Nanobody substitutions against the archaeal ribosomal protein uL29

Our target is uL29, a protein of the large ribosomal subunit, here from Archaea. The site takes in its N-terminal segment, a neighboring helical surface and a loop. It is rich in acidic side chains, with hydrophobic patches among them.

The target sequence is: MAILHVDEIRDMTAAEREVELEQLETELLNEKAVLAAGGAPENPGRIGELKRTIARVKTIQREEGDFDE

The binder is a nanobody, and it starts as: QVQLQESGGGLVQAGGSLRLSCAASEHTYSIRLMGWFRQAPGKEREFVAAIMWYLGRTYYADSVKGRFTISRDNAKRTQYLQMSSLKPEDTAVYYCAASENYRGRSDSDEYDYWGQGTQVTVSS

All structures and binding outcomes here come from computational prediction, and none has been measured. Residues are numbered sequentially along each chain, without an antibody numbering scheme.

At the start, the binder's CDR1 loop lies near target E27, CDR2 reaches from target D11 to Q23, and CDR3 meets the target's N-terminus. Each step makes substitutions in the best binder so far, which we call the working design.

We begin in CDR1 with Y29F and R32G. Y29 rests against target T26, E27 and N30, hydrogen bonding to the last, while R32 forms salt bridges with target E20 and E27. The pair is computed to be strongly unfavorable, and no reliable binding pose emerges. Losing the salt bridges is a plausible cause, though the tyrosine hydroxyl disappears too. We keep the starting design.

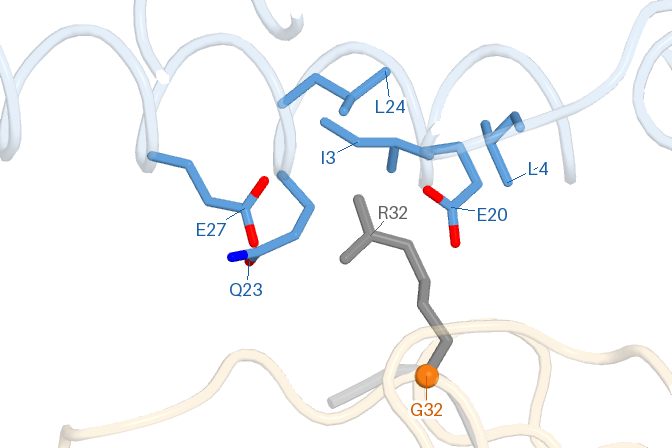
R32G is overlaid on the earlier pose near target E20 and E27, with the old side chain gray, the new one orange and target residues blue. Dashes in these pictures mark polar contacts in a single prediction; the text follows the consensus of the predictions, so the two can differ.

Next come S30L, R57K and N101R. S30 in CDR1 has a backbone hydrogen bond to target E27, and N101 in CDR3 grazes target I3. R57 in CDR2 makes salt bridges with target D11 and E16 and hydrogen bonds to the D11 backbone. This step is computed to be unfavorable and is dropped. Its pose is uncertain, but lysine may be unable to reproduce arginine's spread of hydrogen bonds despite sharing its charge.

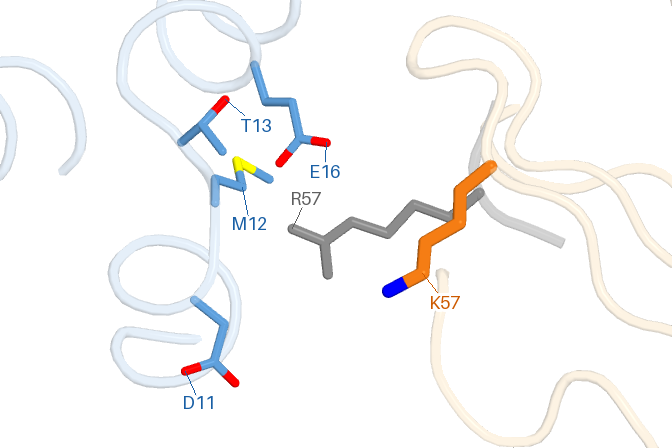
R57K is shown beside target D11 and E16.

Now consider Y54F and Y113R. Y54 in CDR2 lies against target Q23 and hydrogen bonds to it, whereas Y113 in CDR3 has no lasting target contact. The result is computed to be favorable, and both substitutions enter the working design. F54 still meets Q23, suggesting that the hydroxyl is dispensable, and R113 makes no steady contact. Binder E100 gains a salt bridge with target R46, while binder R32 loses both its bridge to E27 and its closeness to the like-charged R46. Better charge pairing may help, but neither substitution can be credited alone.

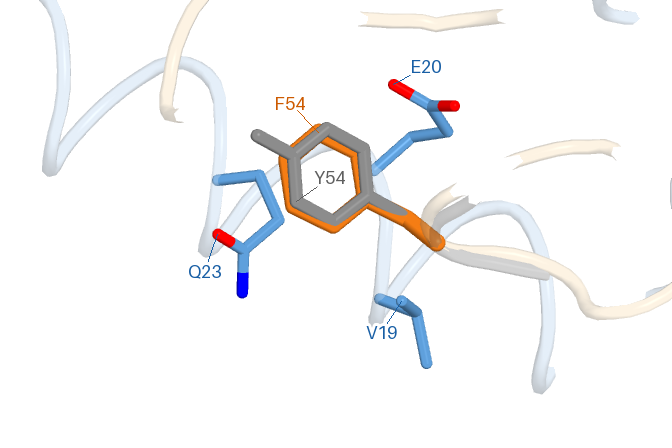
Y54F appears with target V19, E20 and Q23.

The fourth step combines L55E, N101D and R103Y. L55 in CDR2 covers target M12, E16, V19 and E20, and N101 brushes I3. R103 hydrogen bonds to target H5 and the A2 backbone and pairs with E8. Computed to be strongly unfavorable, the combination has no dependable pose and is discarded. Adding carboxylates while removing an arginine probably suits this acidic surface poorly.

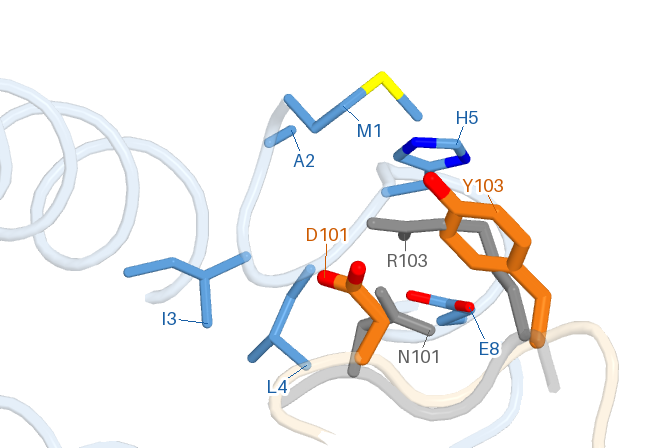
R103Y and N101D are overlaid on the earlier pose near target I3, H5 and E8.

We turn to S30N, N101I and G104L. S30 now only skims target E27 and R46, N101 lightly touches I3, and G104 in CDR3 has no steady partner. Together they are computed to be favorable, and we carry them forward. Binder N30 lies against E27 and makes a backbone hydrogen bond to R46, while I101 settles on target M1 and I3, plausibly a better hydrophobic match. L104 has no persistent contact in this model. Elsewhere, binder R32 regains its bridge to E27 along with its proximity to R46, and R103 loses its bond to target A2.

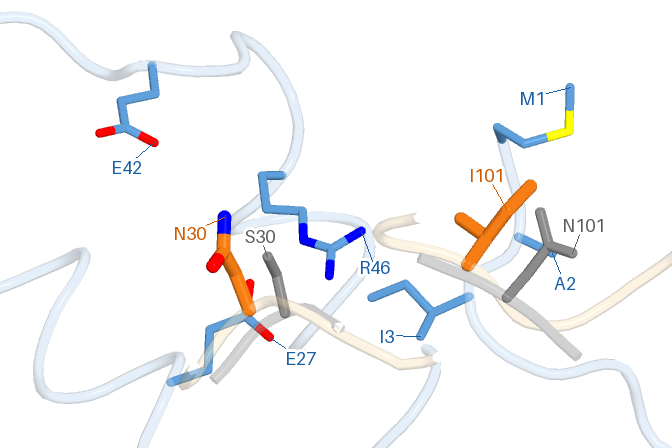
S30N and N101I are shown with target M1, I3, E27 and R46.

The next substitutions are R32N, F54Q and Y102K. R32 touches target I3 and bridges E20 and E27, and F54 meets Q23. Y102 in CDR3 rests on target L4 and E8, its backbone hydrogen bonded to that of I3. The effect is computed to be highly unfavorable, so we move on without them. With no trustworthy pose, we can only suspect the combined loss of salt bridges and aromatic packing.

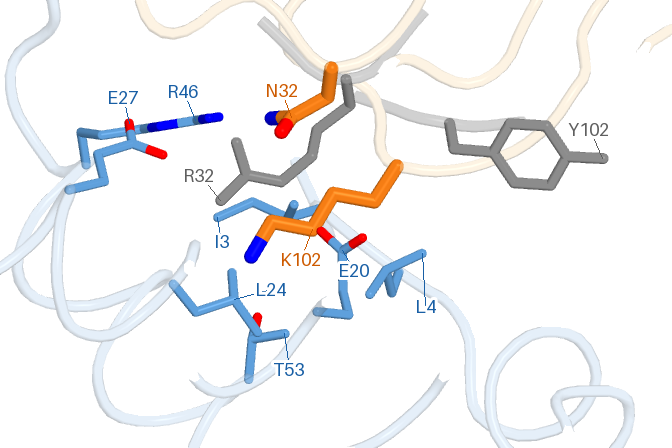
Y102K and R32N are overlaid on the earlier pose near target I3, L4, E20 and E27.

Step seven brings Y29W, L55H and I101E. Y29 contacts target E27 and N30, L55 covers M12, E16 and V19, and I101 sits on M1 and I3. This set is computed to be strongly unfavorable and is left behind. The binder cannot be placed reliably. Polar replacements may suit the hydrophobic patches badly, and tryptophan may be too bulky.

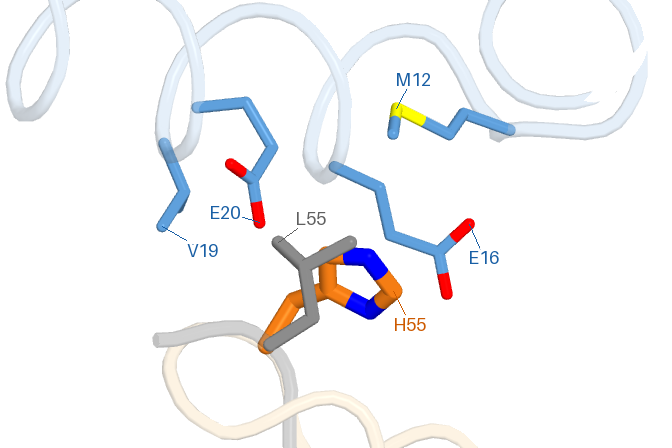
L55H is shown among target M12, E16, V19 and E20.

With F54E and I101R, we change the residue on target Q23 and the one on target M1 and I3. These are computed to be very unfavorable, and the working design stands. No clear pose results. Both substitutions put a charge in place of a nonpolar packing surface, which may be the difficulty.

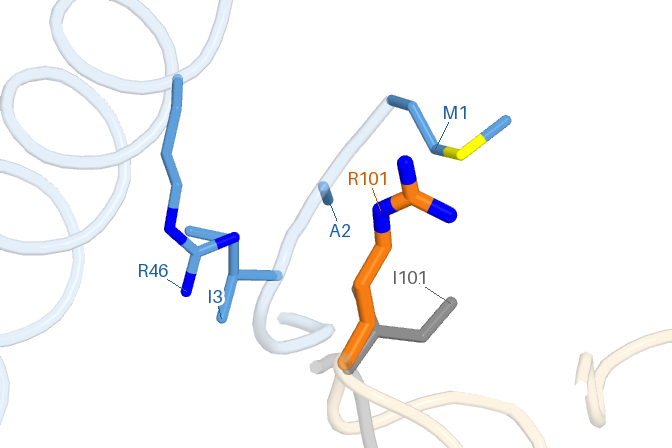
I101R appears with target M1, A2, I3 and R46.

Then we have Y29A, R57Y and Y102D. Y29 leans on target E27 and N30, R57 pairs with D11 and E16, and Y102 contacts I3, L4 and E8. The variant is computed to be strongly unfavorable, lacks a convincing pose and is set aside. Likely costs include lost ring packing, lost salt bridges and a new carboxylate near target E8.

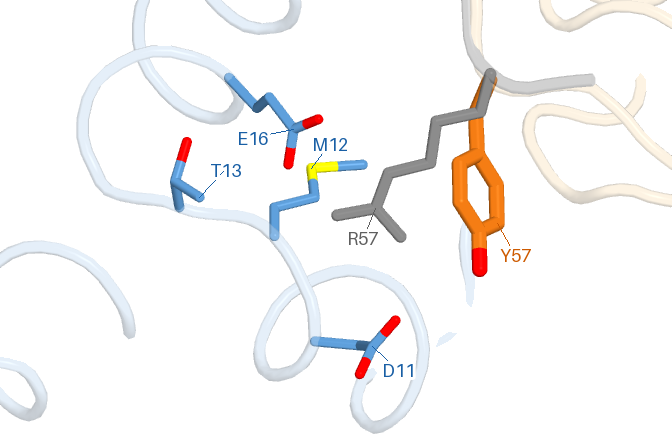
R57Y is overlaid on the earlier pose beside target D11 and E16.

Step ten pairs Y102F with R103H. Y102 has those same contacts, and R103 lies against target H5. The change is computed to be roughly neutral, so the working design stays. F102 preserves the packing and the backbone bond, H103 just grazes target E8, and binder R32 gains contact with target L24. In this setting, the hydroxyl at 102 and the arginine at 103 both seem replaceable.

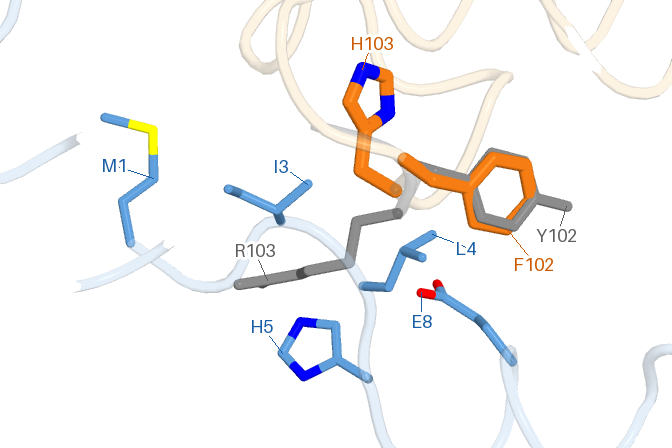
Y102F and R103H are shown with target I3, L4, H5 and E8.

Staying in CDR3, we take I101N, Y102N and R103N, where the old side chains cover target M1, I3, L4, H5 and E8. The outcome is computed to be unfavorable, and none is kept. N101 touches target A2 and I3 and hydrogen bonds to R46, while N103 bonds to the backbone of A2 and H5. N102 retains the backbone bond to I3 but loses the packing on L4 and E8, and binder N30 loses its bond to R46. The new polar contacts apparently fail to make up the difference.

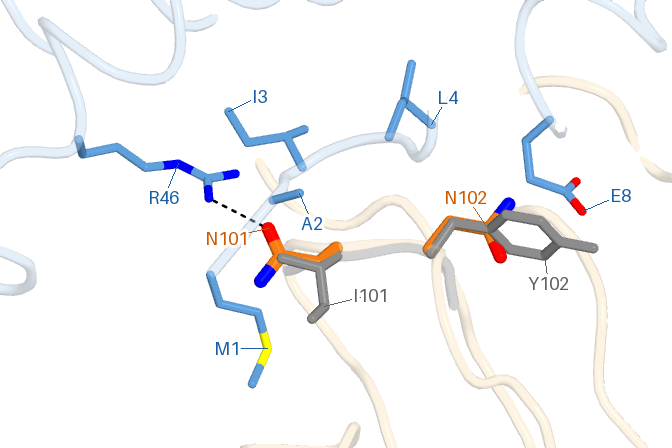
I101N and Y102N appear with target A2, I3, L4, E8 and R46.

Next are N30E, Y102Q and R103G. Binder N30 contacts target E27 and R46, Y102 lies along I3, L4 and E8, and R103 meets H5. This step is computed to be highly unfavorable and is not adopted. There is no reliable pose to read, but an acid beside E27, a missing ring and a more flexible loop could each contribute.

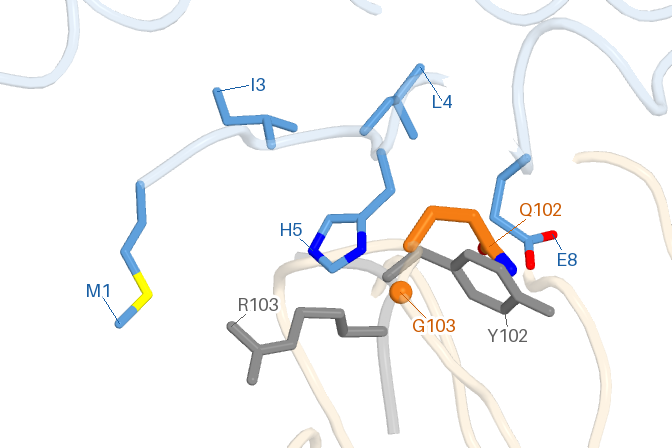
Y102Q and R103G are shown near target L4, H5 and E8.

We follow with Y29V, F54I and R57S. The rings at 29 and 54 lie on target E27, N30 and Q23, and R57 bridges to D11 and E16. These substitutions are computed to be unfavorable by a wide margin, leaving the working design unchanged. The pose is unresolved. Serine cannot form the salt bridges, and branched side chains may stand in poorly for the rings.

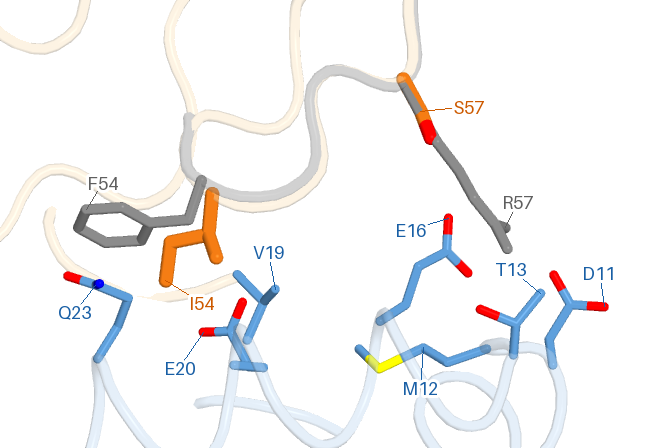
R57S and F54I are overlaid on the earlier pose near target D11, E16 and Q23.

Step fourteen introduces L55V, E110I and D112I. L55 touches target M12, E16 and V19, while E110 and D112 in CDR3 have no stable target contact. The set is computed to be strongly favorable and joins the working design. V55 keeps E16 and V19, and neither isoleucine steadily touches the target. Binder R32 gains packing on target L24, and R103 gains hydrogen bonds to the backbone of A2 and I3. These contacts do not clearly explain so large a gain. Removing acids may ease repulsion from the target or reshape CDR3, but we cannot separate that from the effect of valine.

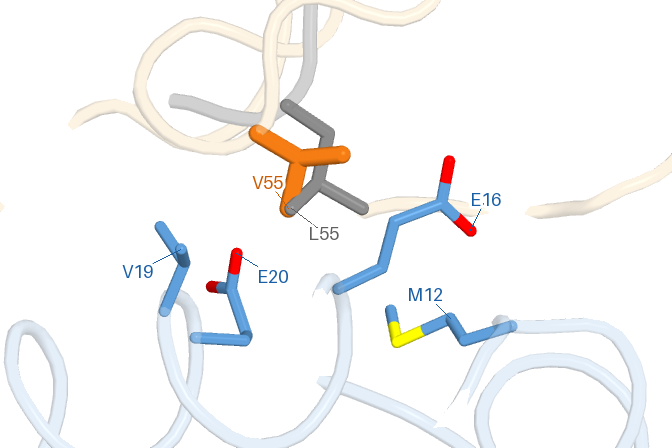
L55V is shown with target M12, E16, V19 and E20.

From here we try Y29T, R57L and I101V. Y29 rests on target E27 and N30, R57 pairs with D11 and E16, and I101 covers M1 and I3. Computed to be strongly unfavorable, this variant has no dependable pose and is dropped. The change at 101 is conservative, so the lost ring and salt bridges seem likelier causes.

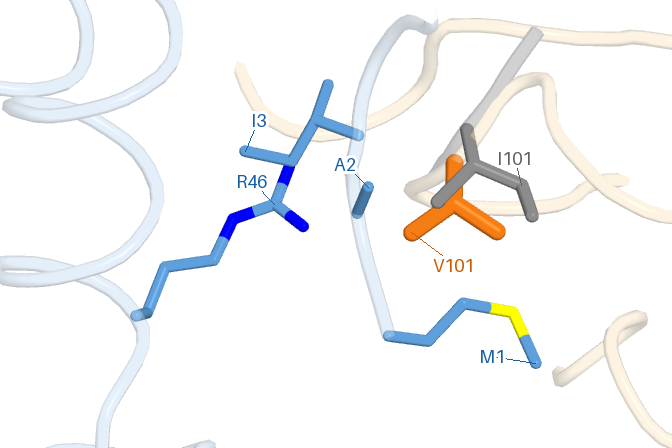
I101V appears beside target M1, A2, I3 and R46.

Now take N30R and L104G. Binder N30 contacts target E27 and R46. In the current working design, L104 lies against target D7, E8 and D11, with a backbone hydrogen bond to E8. The pair is computed to be strongly unfavorable and is not retained. R30 keeps the old contacts and adds salt bridges to target E31 and E42, but G104 has no steady contact. Binder R57 also loses its bridge to D11, and Y102 trades target E8 for E20. Losing leucine's packing may outweigh the new bridges, or R30 may itself shift the binder.

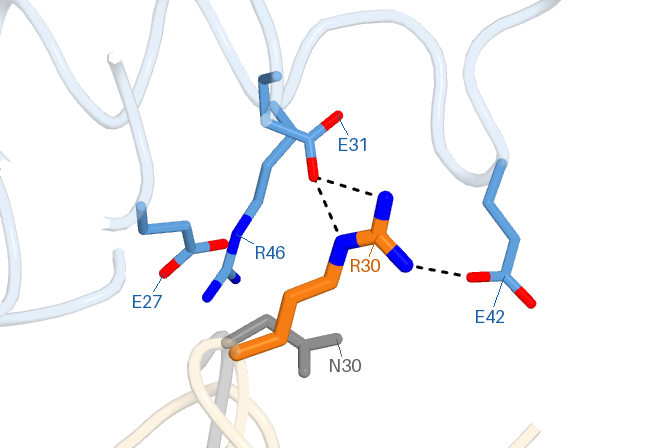
N30R is shown with target E27, E31, E42 and R46.

The best design overall is therefore the one from step fourteen, computed to be far more favorable than the start. It carries S30N, Y54F, L55V, N101I, G104L, E110I, D112I and Y113R.

Its sequence is: QVQLQESGGGLVQAGGSLRLSCAASEHTYNIRLMGWFRQAPGKEREFVAAIMWFVGRTYYADSVKGRFTISRDNAKRTQYLQMSSLKPEDTAVYYCAASEIYRLRSDSDIYIRWGQGTQVTVSS

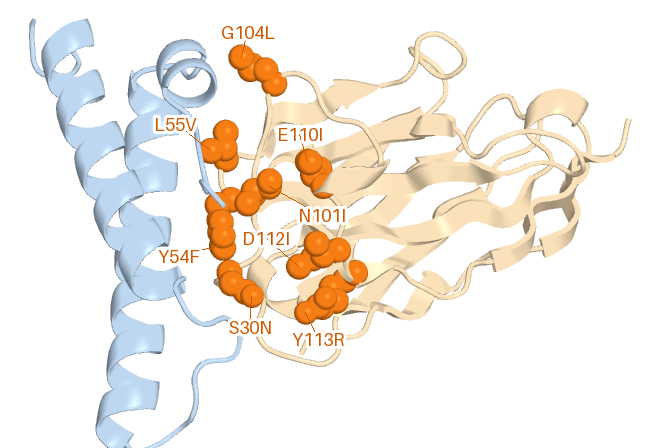
The whole final complex has the target in pale blue and the binder in pale orange, with side chains that differ from the start as orange spheres.

So what does this target want? The final interface is confidently modelled, though substitutions always came in groups, so individual preferences remain inferences. The predictions favor arginine at binder position 32, facing target E20 and E27, and at 57, facing D11 and E16, with binder E100 opposite target R46. Along the helical surface, they favor tyrosine at 29, asparagine at 30, phenylalanine at 54 and an aliphatic residue at 55. In CDR3, they favor isoleucine at 101 on target M1 and I3, an aromatic ring at 102 on L4 and E8, and leucine at 104 against D7, E8 and D11. Position 103 appears to accept histidine as well as arginine.

The same predictions argue against adding acids at the interface, removing the arginines at 32 and 57, or trading hydrophobic packing for polar side chains. Fewer acids elsewhere in CDR3 may help, but extra salt bridges alone do not guarantee better predicted binding.